Interviewer: The target is the small FeS subunit of bacterial nicotinate dehydrogenase, possibly just one domain of it.

Target sequence: MDKVSIWINGVERKFIIGDAQGCVKPSETLVHTLRDRLDLTGTKIGCDHGACGNCTVILNGDPVASCMILTADCQGAEVTTIEGLEDQDTGELSILQQAFVDNSAFQCGFCTPGIVMSAKALLDKNPDPTREDIREALSGNYCRCISHYQVEAAIEDAIRRMKDLRAKGEA

Starting nanobody, numbered sequentially along the chain: QVQLVESGGGLVQVGGSLRLSCVVSGSDFSLNFIGWYRQAPGKRREMVADIIGSRLIKYAGSVKGRFTISRDNAKKTSYLQMNNVKPEDTGVYYCRLRGRDDYWGQGTQVTVSS

Predicted complex (target, then binder):
Amino acid sequence: MDKVSIWINGVERKFIIGDAQGCVKPSETLVHTLRDRLDLTGTKIGCDHGACGNCTVILNGDPVASCMILTADCQGAEVTTIEGLEDQDTGELSILQQAFVDNSAFQCGFCTPGIVMSAKALLDKNPDPTREDIREALSGNYCRCISHYQVEAAIEDAIRRMKDLRAKGEA
Amino acid sequence: QVQLVESGGGLVQVGGSLRLSCVVSGSDFSLNFIGWYRQAPGKRREMVADIIGSRLIKYAGSVKGRFTISRDNAKKTSYLQMNNVKPEDTGVYYCRLRGRDDYWGQGTQVTVSS
Repeated sequence: MDKVSIWINGVERKFIIGDAQGCVKPSETLVHTLRDRLDLTGTKIGCDHGACGNCTVILNGDPVASCMILTADCQGAEVTTIEGLEDQDTGELSILQQAFVDNSAFQCGFCTPGIVMSAKALLDKNPDPTREDIREALSGNYCRCISHYQVEAAIEDAIRRMKDLRAKGEA
Repeated sequence: QVQLVESGGGLVQVGGSLRLSCVVSGSDFSLNFIGWYRQAPGKRREMVADIIGSRLIKYAGSVKGRFTISRDNAKKTSYLQMNNVKPEDTGVYYCRLRGRDDYWGQGTQVTVSS
């Protein structure tokens, strides 16, 4: 029996890989483990083939389509889902999530969680991206529910808020 | 203590081929998240090829069809096969292993000459 240990939203989760009842099958994708075994349903399944980006999570610092990743491949990996962006003690939304809400871009949408995760991955690596950087980071996320303009405005607002906080910390 | 050691760099003529190796030691990490990056003088380090699990490999657009990443889990080694090299492929090539922590090799120089 193969064992896999994955850090999900900062918590170590252990799985046994196998065909027996209760095991994670070798063919099981990460999105299904997150949703069905861990009840982390903020990660959505759209196409299940990597084309829509709805299942985007942060895997080892990079945005990936979790429907294209096998759980069995993730030994020692770190995964962040949209549930992991909230303050774990207070339940408060992150600056990025709050900016999406305030710009009418964080709705009960099927595509919003994946877009937020792509934006988070971008901002973790580049805190002052250009508009072209933003568009490139979102190129794998397709959404019919939220306008492209609203999403970009939300990300630019989040960047501005984060800059304001850094300026206060330096003052 | 995890160590990544690149080898196989050197001088190669335009249109030629070169195979880089990265040996990973000191860890029980899977090579399912190993990749290759490069840095030319005065430029940012850029992704060249990335293994993301057993089913997904990404390539930079500039190297698609010319470069192939692979791995040998028994030898704990990743390979970058560089075919039909161009002058813009010149730079220092680094392997990178991702997990909870981010591990980089020291780099190996590749120089493409006419």

Designer: All structures and outcomes here come from a structure prediction model, with no binding measured.

Interviewer: The first round swaps arginine for glutamine in the binder's CDR2, R55Q. What happens?

Designer: The prediction is essentially unchanged, so the starting design stays. The binder's R55 rests against L70 in a target loop, and glutamine does the same, which suggests that this contact needs no positive charge. Elsewhere, the binder's N32 loses a hydrogen bond to the target's D73, with no evident overall cost.

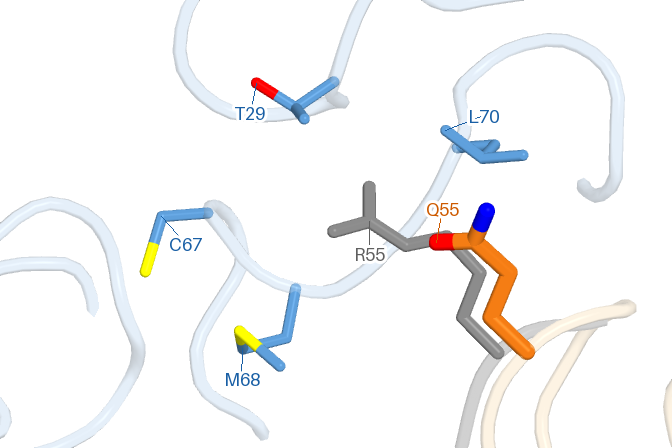
R55Q near target residues T29, C67, M68 and L70, with the old side chain in gray, the new one in orange and the target's residues in blue. In every panel, a dashed line is a polar contact in that particular model; the text counts only contacts that most of the models share.

Interviewer: What about G99H, in the binder's CDR3?

Designer: It is computed to be neutral and is not kept. Glycine only grazes the target's N60 and G76, while histidine settles against G76. The binder's R96 gains a salt bridge to the target's D62, and its R98 gains contact with D62 and a backbone hydrogen bond to the target's N60. However, the binder's N32 again loses a hydrogen bond to the target's D73. New contacts do not necessarily add up to a better design.

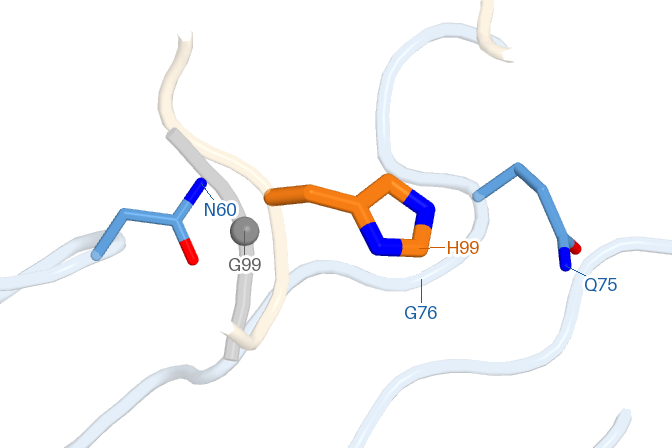
G99H beside the target's N60, Q75 and G76.

Interviewer: Next door in CDR3, how does R100W fare?

Designer: That is a large predicted loss, and arginine stays. The binder's R100 lies against the target's W7, forms a salt bridge with E78, and shares a backbone-to-backbone hydrogen bond with G76. With tryptophan, the nanobody can no longer be placed reliably. A rigid, uncharged ring cannot pair with glutamate as arginine does, which is a likely reason.

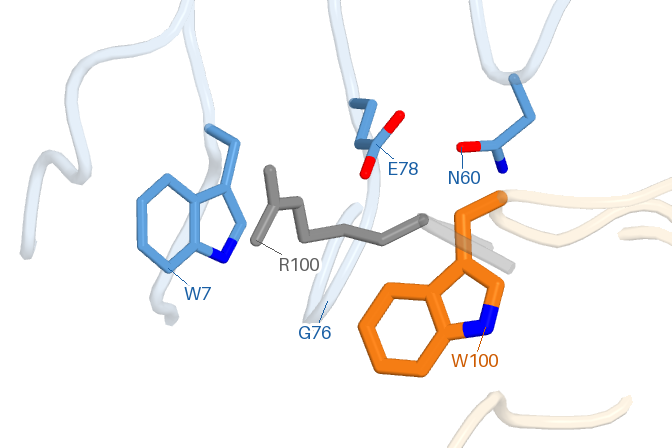
R100W with target residues W7, N60, G76 and E78.

Interviewer: Back at binder position 55, what does R55F do?

Designer: It brings a predicted gain, and this becomes the best design so far. Phenylalanine touches the target's L70, just as arginine does, so the partner is the same. My inference is that a broad nonpolar ring suits the leucine surface better than the polar-tipped chains of arginine or glutamine.

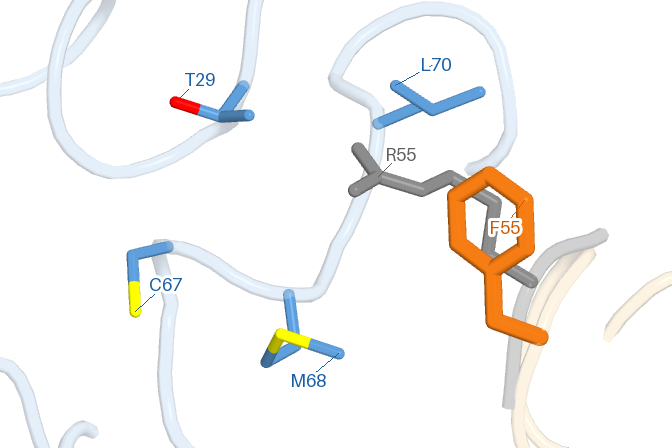
R55F alongside the target's T29, C67, M68 and L70.

Interviewer: With F55 in place, the next round combines F33L in CDR1 and R98S in CDR3. How does the pair do?

Designer: It is computed to be strongly unfavorable, and both swaps are dropped. The binder's F33 nestles against the target's L59, D73 and C74, while its R98 touches the target's N60 and makes a salt bridge with D62. The variant has no dependable bound arrangement. Leucine offers less nonpolar surface, and serine has neither the reach nor the charge for that bridge. Either change, or both, could be responsible.

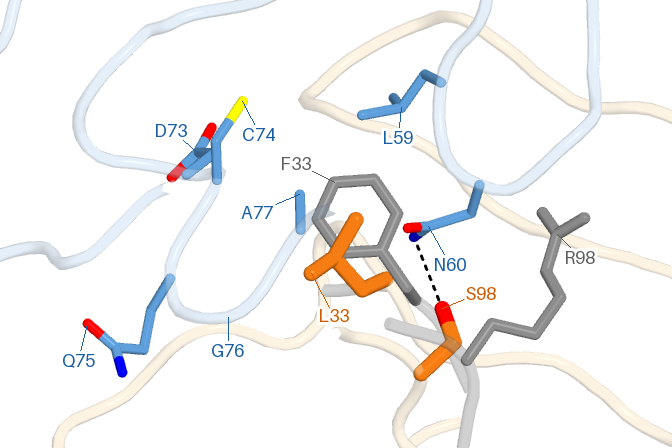
F33L and R98S among target residues L59, N60, D73, C74, Q75, G76 and A77.

Interviewer: And N32R alone, in CDR1?

Designer: A large predicted loss follows, so asparagine remains. The binder's N32 sits against D73, in a target helix, and hydrogen-bonds to both its backbone and its side chain. With arginine, the model cannot settle on a placement. A positive charge near an aspartate sounds attractive, but arginine is probably too long to reproduce those close bonds.

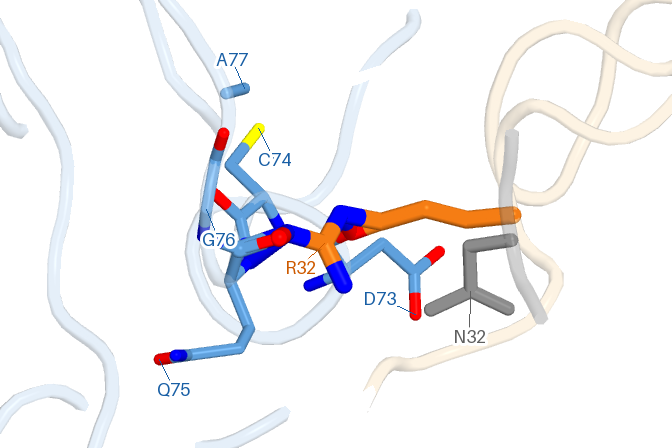
N32R next to the target stretch from D73 to A77.

Interviewer: What comes of enlarging a CDR2 side chain with I52F?

Designer: The swap is computed to be very unfavorable and is set aside. The binder's I52 makes only light contact with the target's L59, V64 and I69, and phenylalanine leaves the docking uncertain. Those neighbors are all nonpolar, so shape is the likelier problem. A light touch does not guarantee room for a ring.

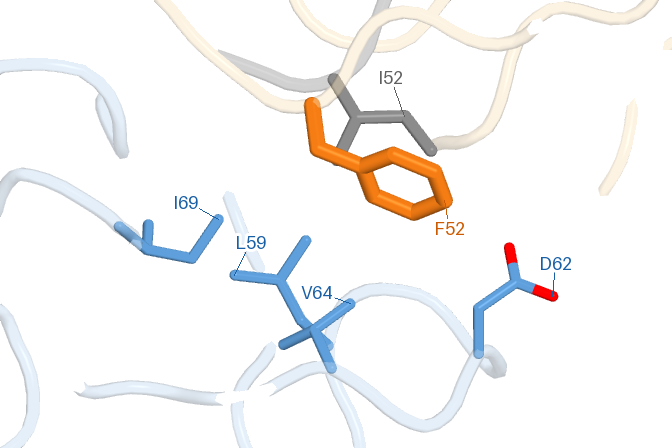
I52F with the target's L59, D62, V64 and I69.

Interviewer: How about R98K, which keeps the charge in CDR3?

Designer: Lysine gives a predicted gain and joins F55 in the best design so far. Like arginine, it lies against the target's N60 and forms a salt bridge with D62, on a strand. Its smaller charged tip may fit more comfortably, but the contacts themselves do not explain the difference.

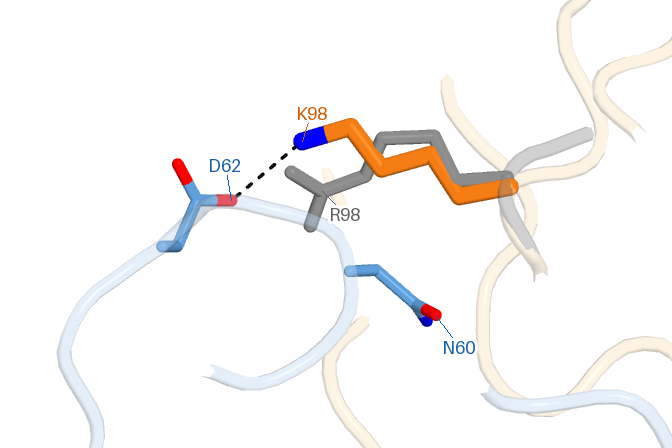
R98K facing the target's N60 and D62.

Interviewer: D101N removes a negative charge from the same binder loop. Does that matter?

Designer: There is no appreciable predicted change, and D101 stays. Neither aspartate nor asparagine makes lasting contact with the target here, which fits the lack of an effect.

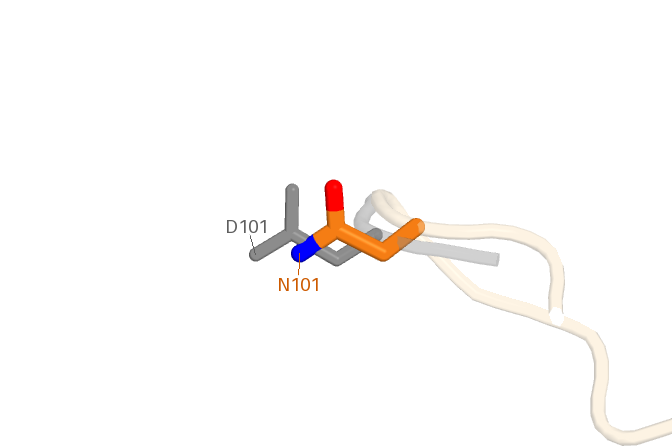
D101N, with no target residue close enough to be drawn.

Interviewer: The next round pairs N32Y in CDR1 with R100N in CDR3. What is the result?

Designer: Together they produce a large predicted loss, and neither is kept. The binder's N32 had been hydrogen-bonding to the target's D73. Its R100 had been lying against the target's W7 and E78, with the salt bridge to E78 and the backbone bond to G76. The variant has no trustworthy placement. Tyrosine may be too bulky at 32, and asparagine is short and uncharged at 100, but this round cannot separate their effects.

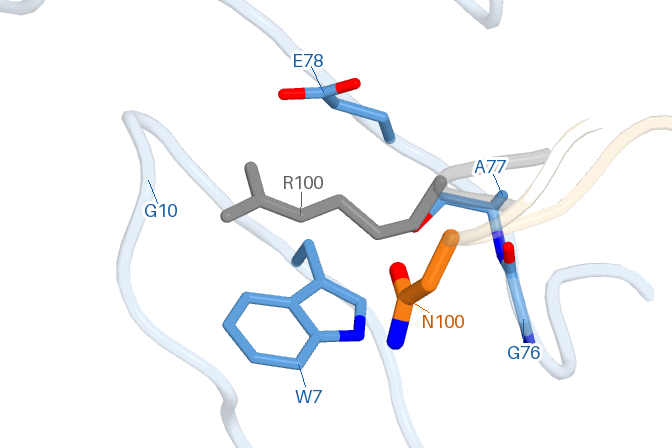
R100N, with the variant laid onto the earlier design's pose, near target residues W7, G10, G76, A77 and E78.

Interviewer: What if the only swap is R100G?

Designer: That is computed to be strongly unfavorable, so R100 stays. Again, no reliable complex emerges. Glycine could in principle keep the backbone bond to the target's G76, but it has no side chain to offer W7 or E78, and it may loosen the loop. Since both a bulky replacement and a tiny one fare badly, I infer that arginine's combination of reach and charge matters.

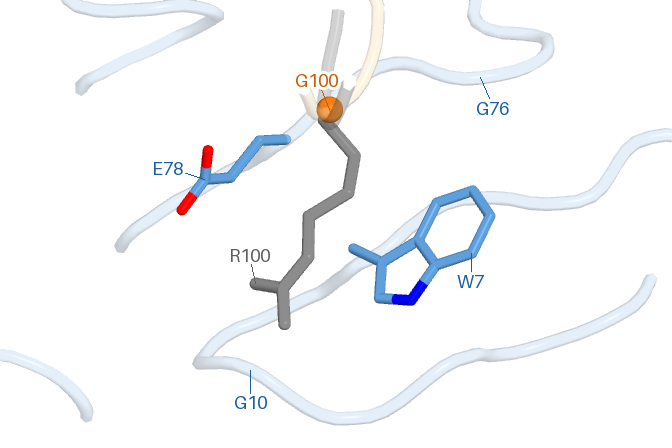
R100G with the target's W7, G10, G76 and E78.

Interviewer: Returning to CDR2, what does F55L do?

Designer: The prediction holds about level, and phenylalanine is retained. In the best design so far, the binder's F55 rests against both M68 and L70 of the target, and leucine reaches the same pair. That refines the earlier reading: nonpolar character seems to be what counts, and a ring is optional.

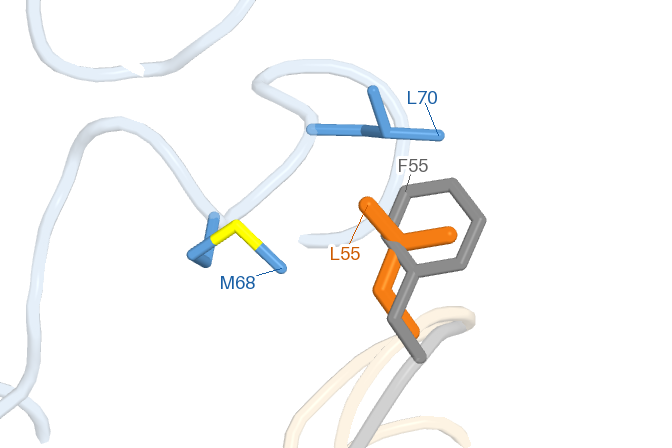
F55L beside the target's M68 and L70.

Interviewer: And F29N, in CDR1?

Designer: It is computed to make little difference and is not carried forward. The binder's F29 only brushes the target's Q75, while asparagine brushes Q75 and G76. Such a marginal contact apparently tolerates very different side chains.

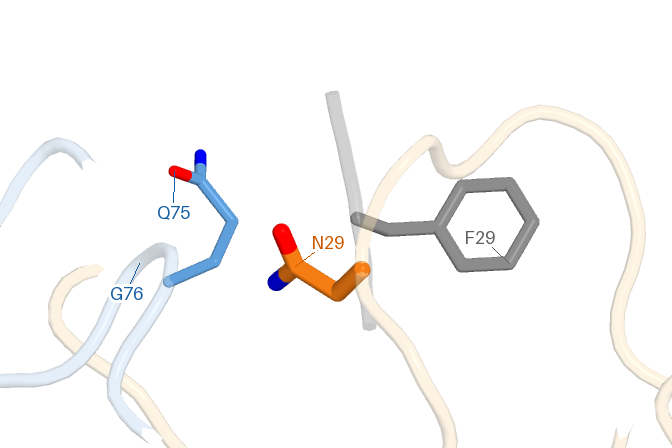
F29N near the target's Q75 and G76.

Interviewer: Now N32R comes together with L56Q in CDR2. How does that round go?

Designer: It is a large predicted loss, and both are discarded. This time there is a bound arrangement to inspect. The binder's R32 leans on the target's Q75, and asparagine's hydrogen bonds to D73 are gone. The binder's S54 also loses its backbone bond to D73, and its R100 no longer lies snugly against the target's E78. At binder position 56, a faint contact with the target's I69 gives way to faint ones with V64 and A65. N32R is very unfavorable by itself, so it could account for the result, leaving the effect of L56Q unknown.

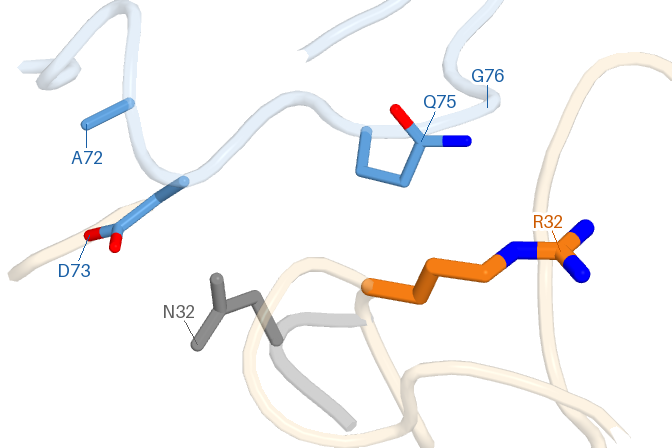
N32R with target residues A72, D73, Q75 and G76.

Interviewer: What about S30P in CDR1 together with L56I in CDR2?

Designer: The pair is computed to be favorable, and both enter the best design so far. The binder's S30 had rested on the target's Q75. Proline has no persistent target contact, but the neighboring F29 now sits against Q75. At binder position 56, leucine's glancing contact with the target's I69 becomes a firmer one between isoleucine and M68. Proline may stiffen CDR1, and isoleucine may extend the nonpolar contact beside the binder's F55, but neither can be credited alone.

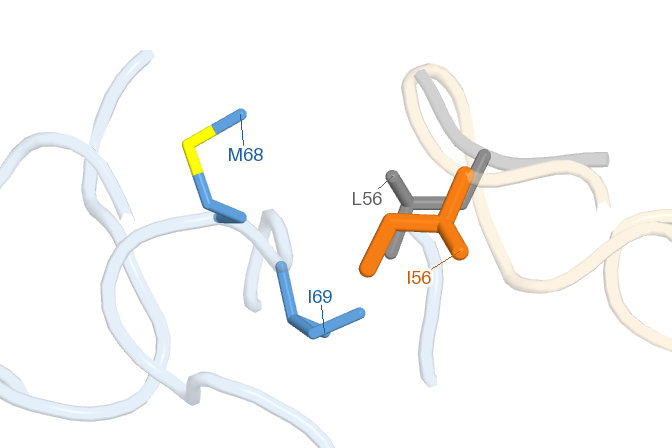
L56I next to the target's M68 and I69.

Interviewer: How does G99E fare in CDR3?

Designer: It comes out as a predicted loss, so glycine stays. The binder's G99 skims the target's N60, G76, A77 and E78, whereas glutamate skims only N60 and G76. The binder's K98 gains a backbone hydrogen bond to the target's N60, yet the design does worse. Histidine was tolerated here, so size alone is an unlikely explanation. I suspect the added negative charge sits poorly near the target's acidic D62 and E78.

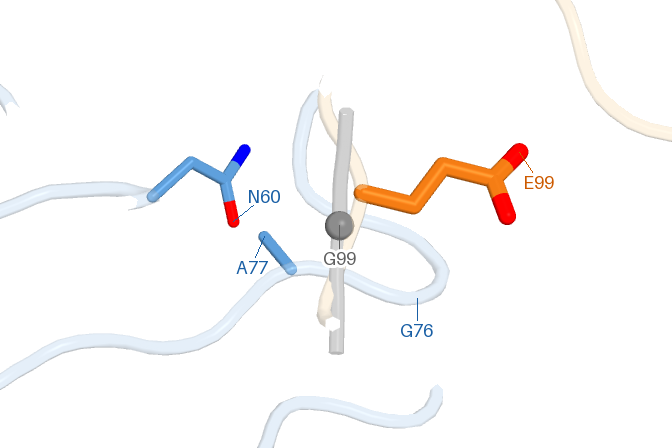
G99E with the target's N60, G76 and A77.

Interviewer: Which design is best overall?

Designer: The one carrying S30P, R55F, L56I and R98K. It shows a large predicted gain over the start, although its modelled interface is only moderately confident.

Final sequence: QVQLVESGGGLVQVGGSLRLSCVVSGSDFPLNFIGWYRQAPGKRREMVADIIGSFIIKYAGSVKGRFTISRDNAKKTSYLQMNNVKPEDTGVYYCRLKGRDDYWGQGTQVTVSS

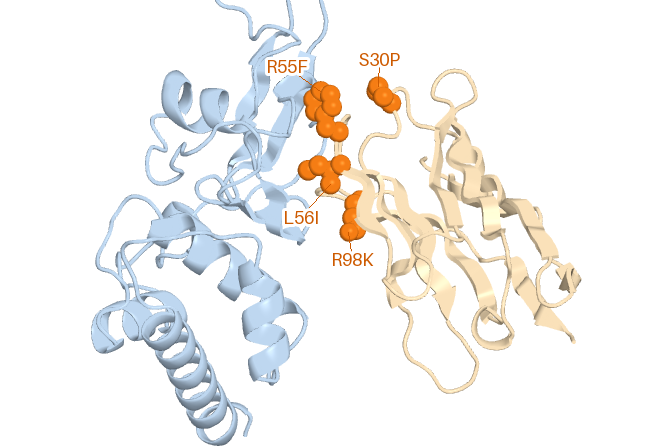
The whole final complex, with the target in pale blue, the binder in pale orange and the side chains that differ from the start as orange spheres.

Interviewer: So what does this target want from a binder?

Designer: The predictions favor positive side chains facing its acidic residues: lysine at binder position 98 for the target's D62, and arginine at 100 for its E78 and W7. Around the target's D73, they favor keeping the binder's compact N32, which bonds to the D73 backbone. The binder's S54 also hydrogen-bonds to D73, and its F33 covers the target's L59 and C74, though neither was swapped alone.

The target's M68 and L70 are best matched by nonpolar side chains, with phenylalanine or leucine at binder position 55. Isoleucine at 56 adds contact with M68, but its support comes only in combination with P30. The binder's I52 fits against the target's V64, while positions 29 and 101 look tolerant. The binder's D50 remains close to the like-charged D62 of the target, and whether replacing it would help is untested.

The predictions argue against a long or bulky side chain at binder position 32, an aromatic ring at 52, a negative charge at 99, and giving up the arginine at 100.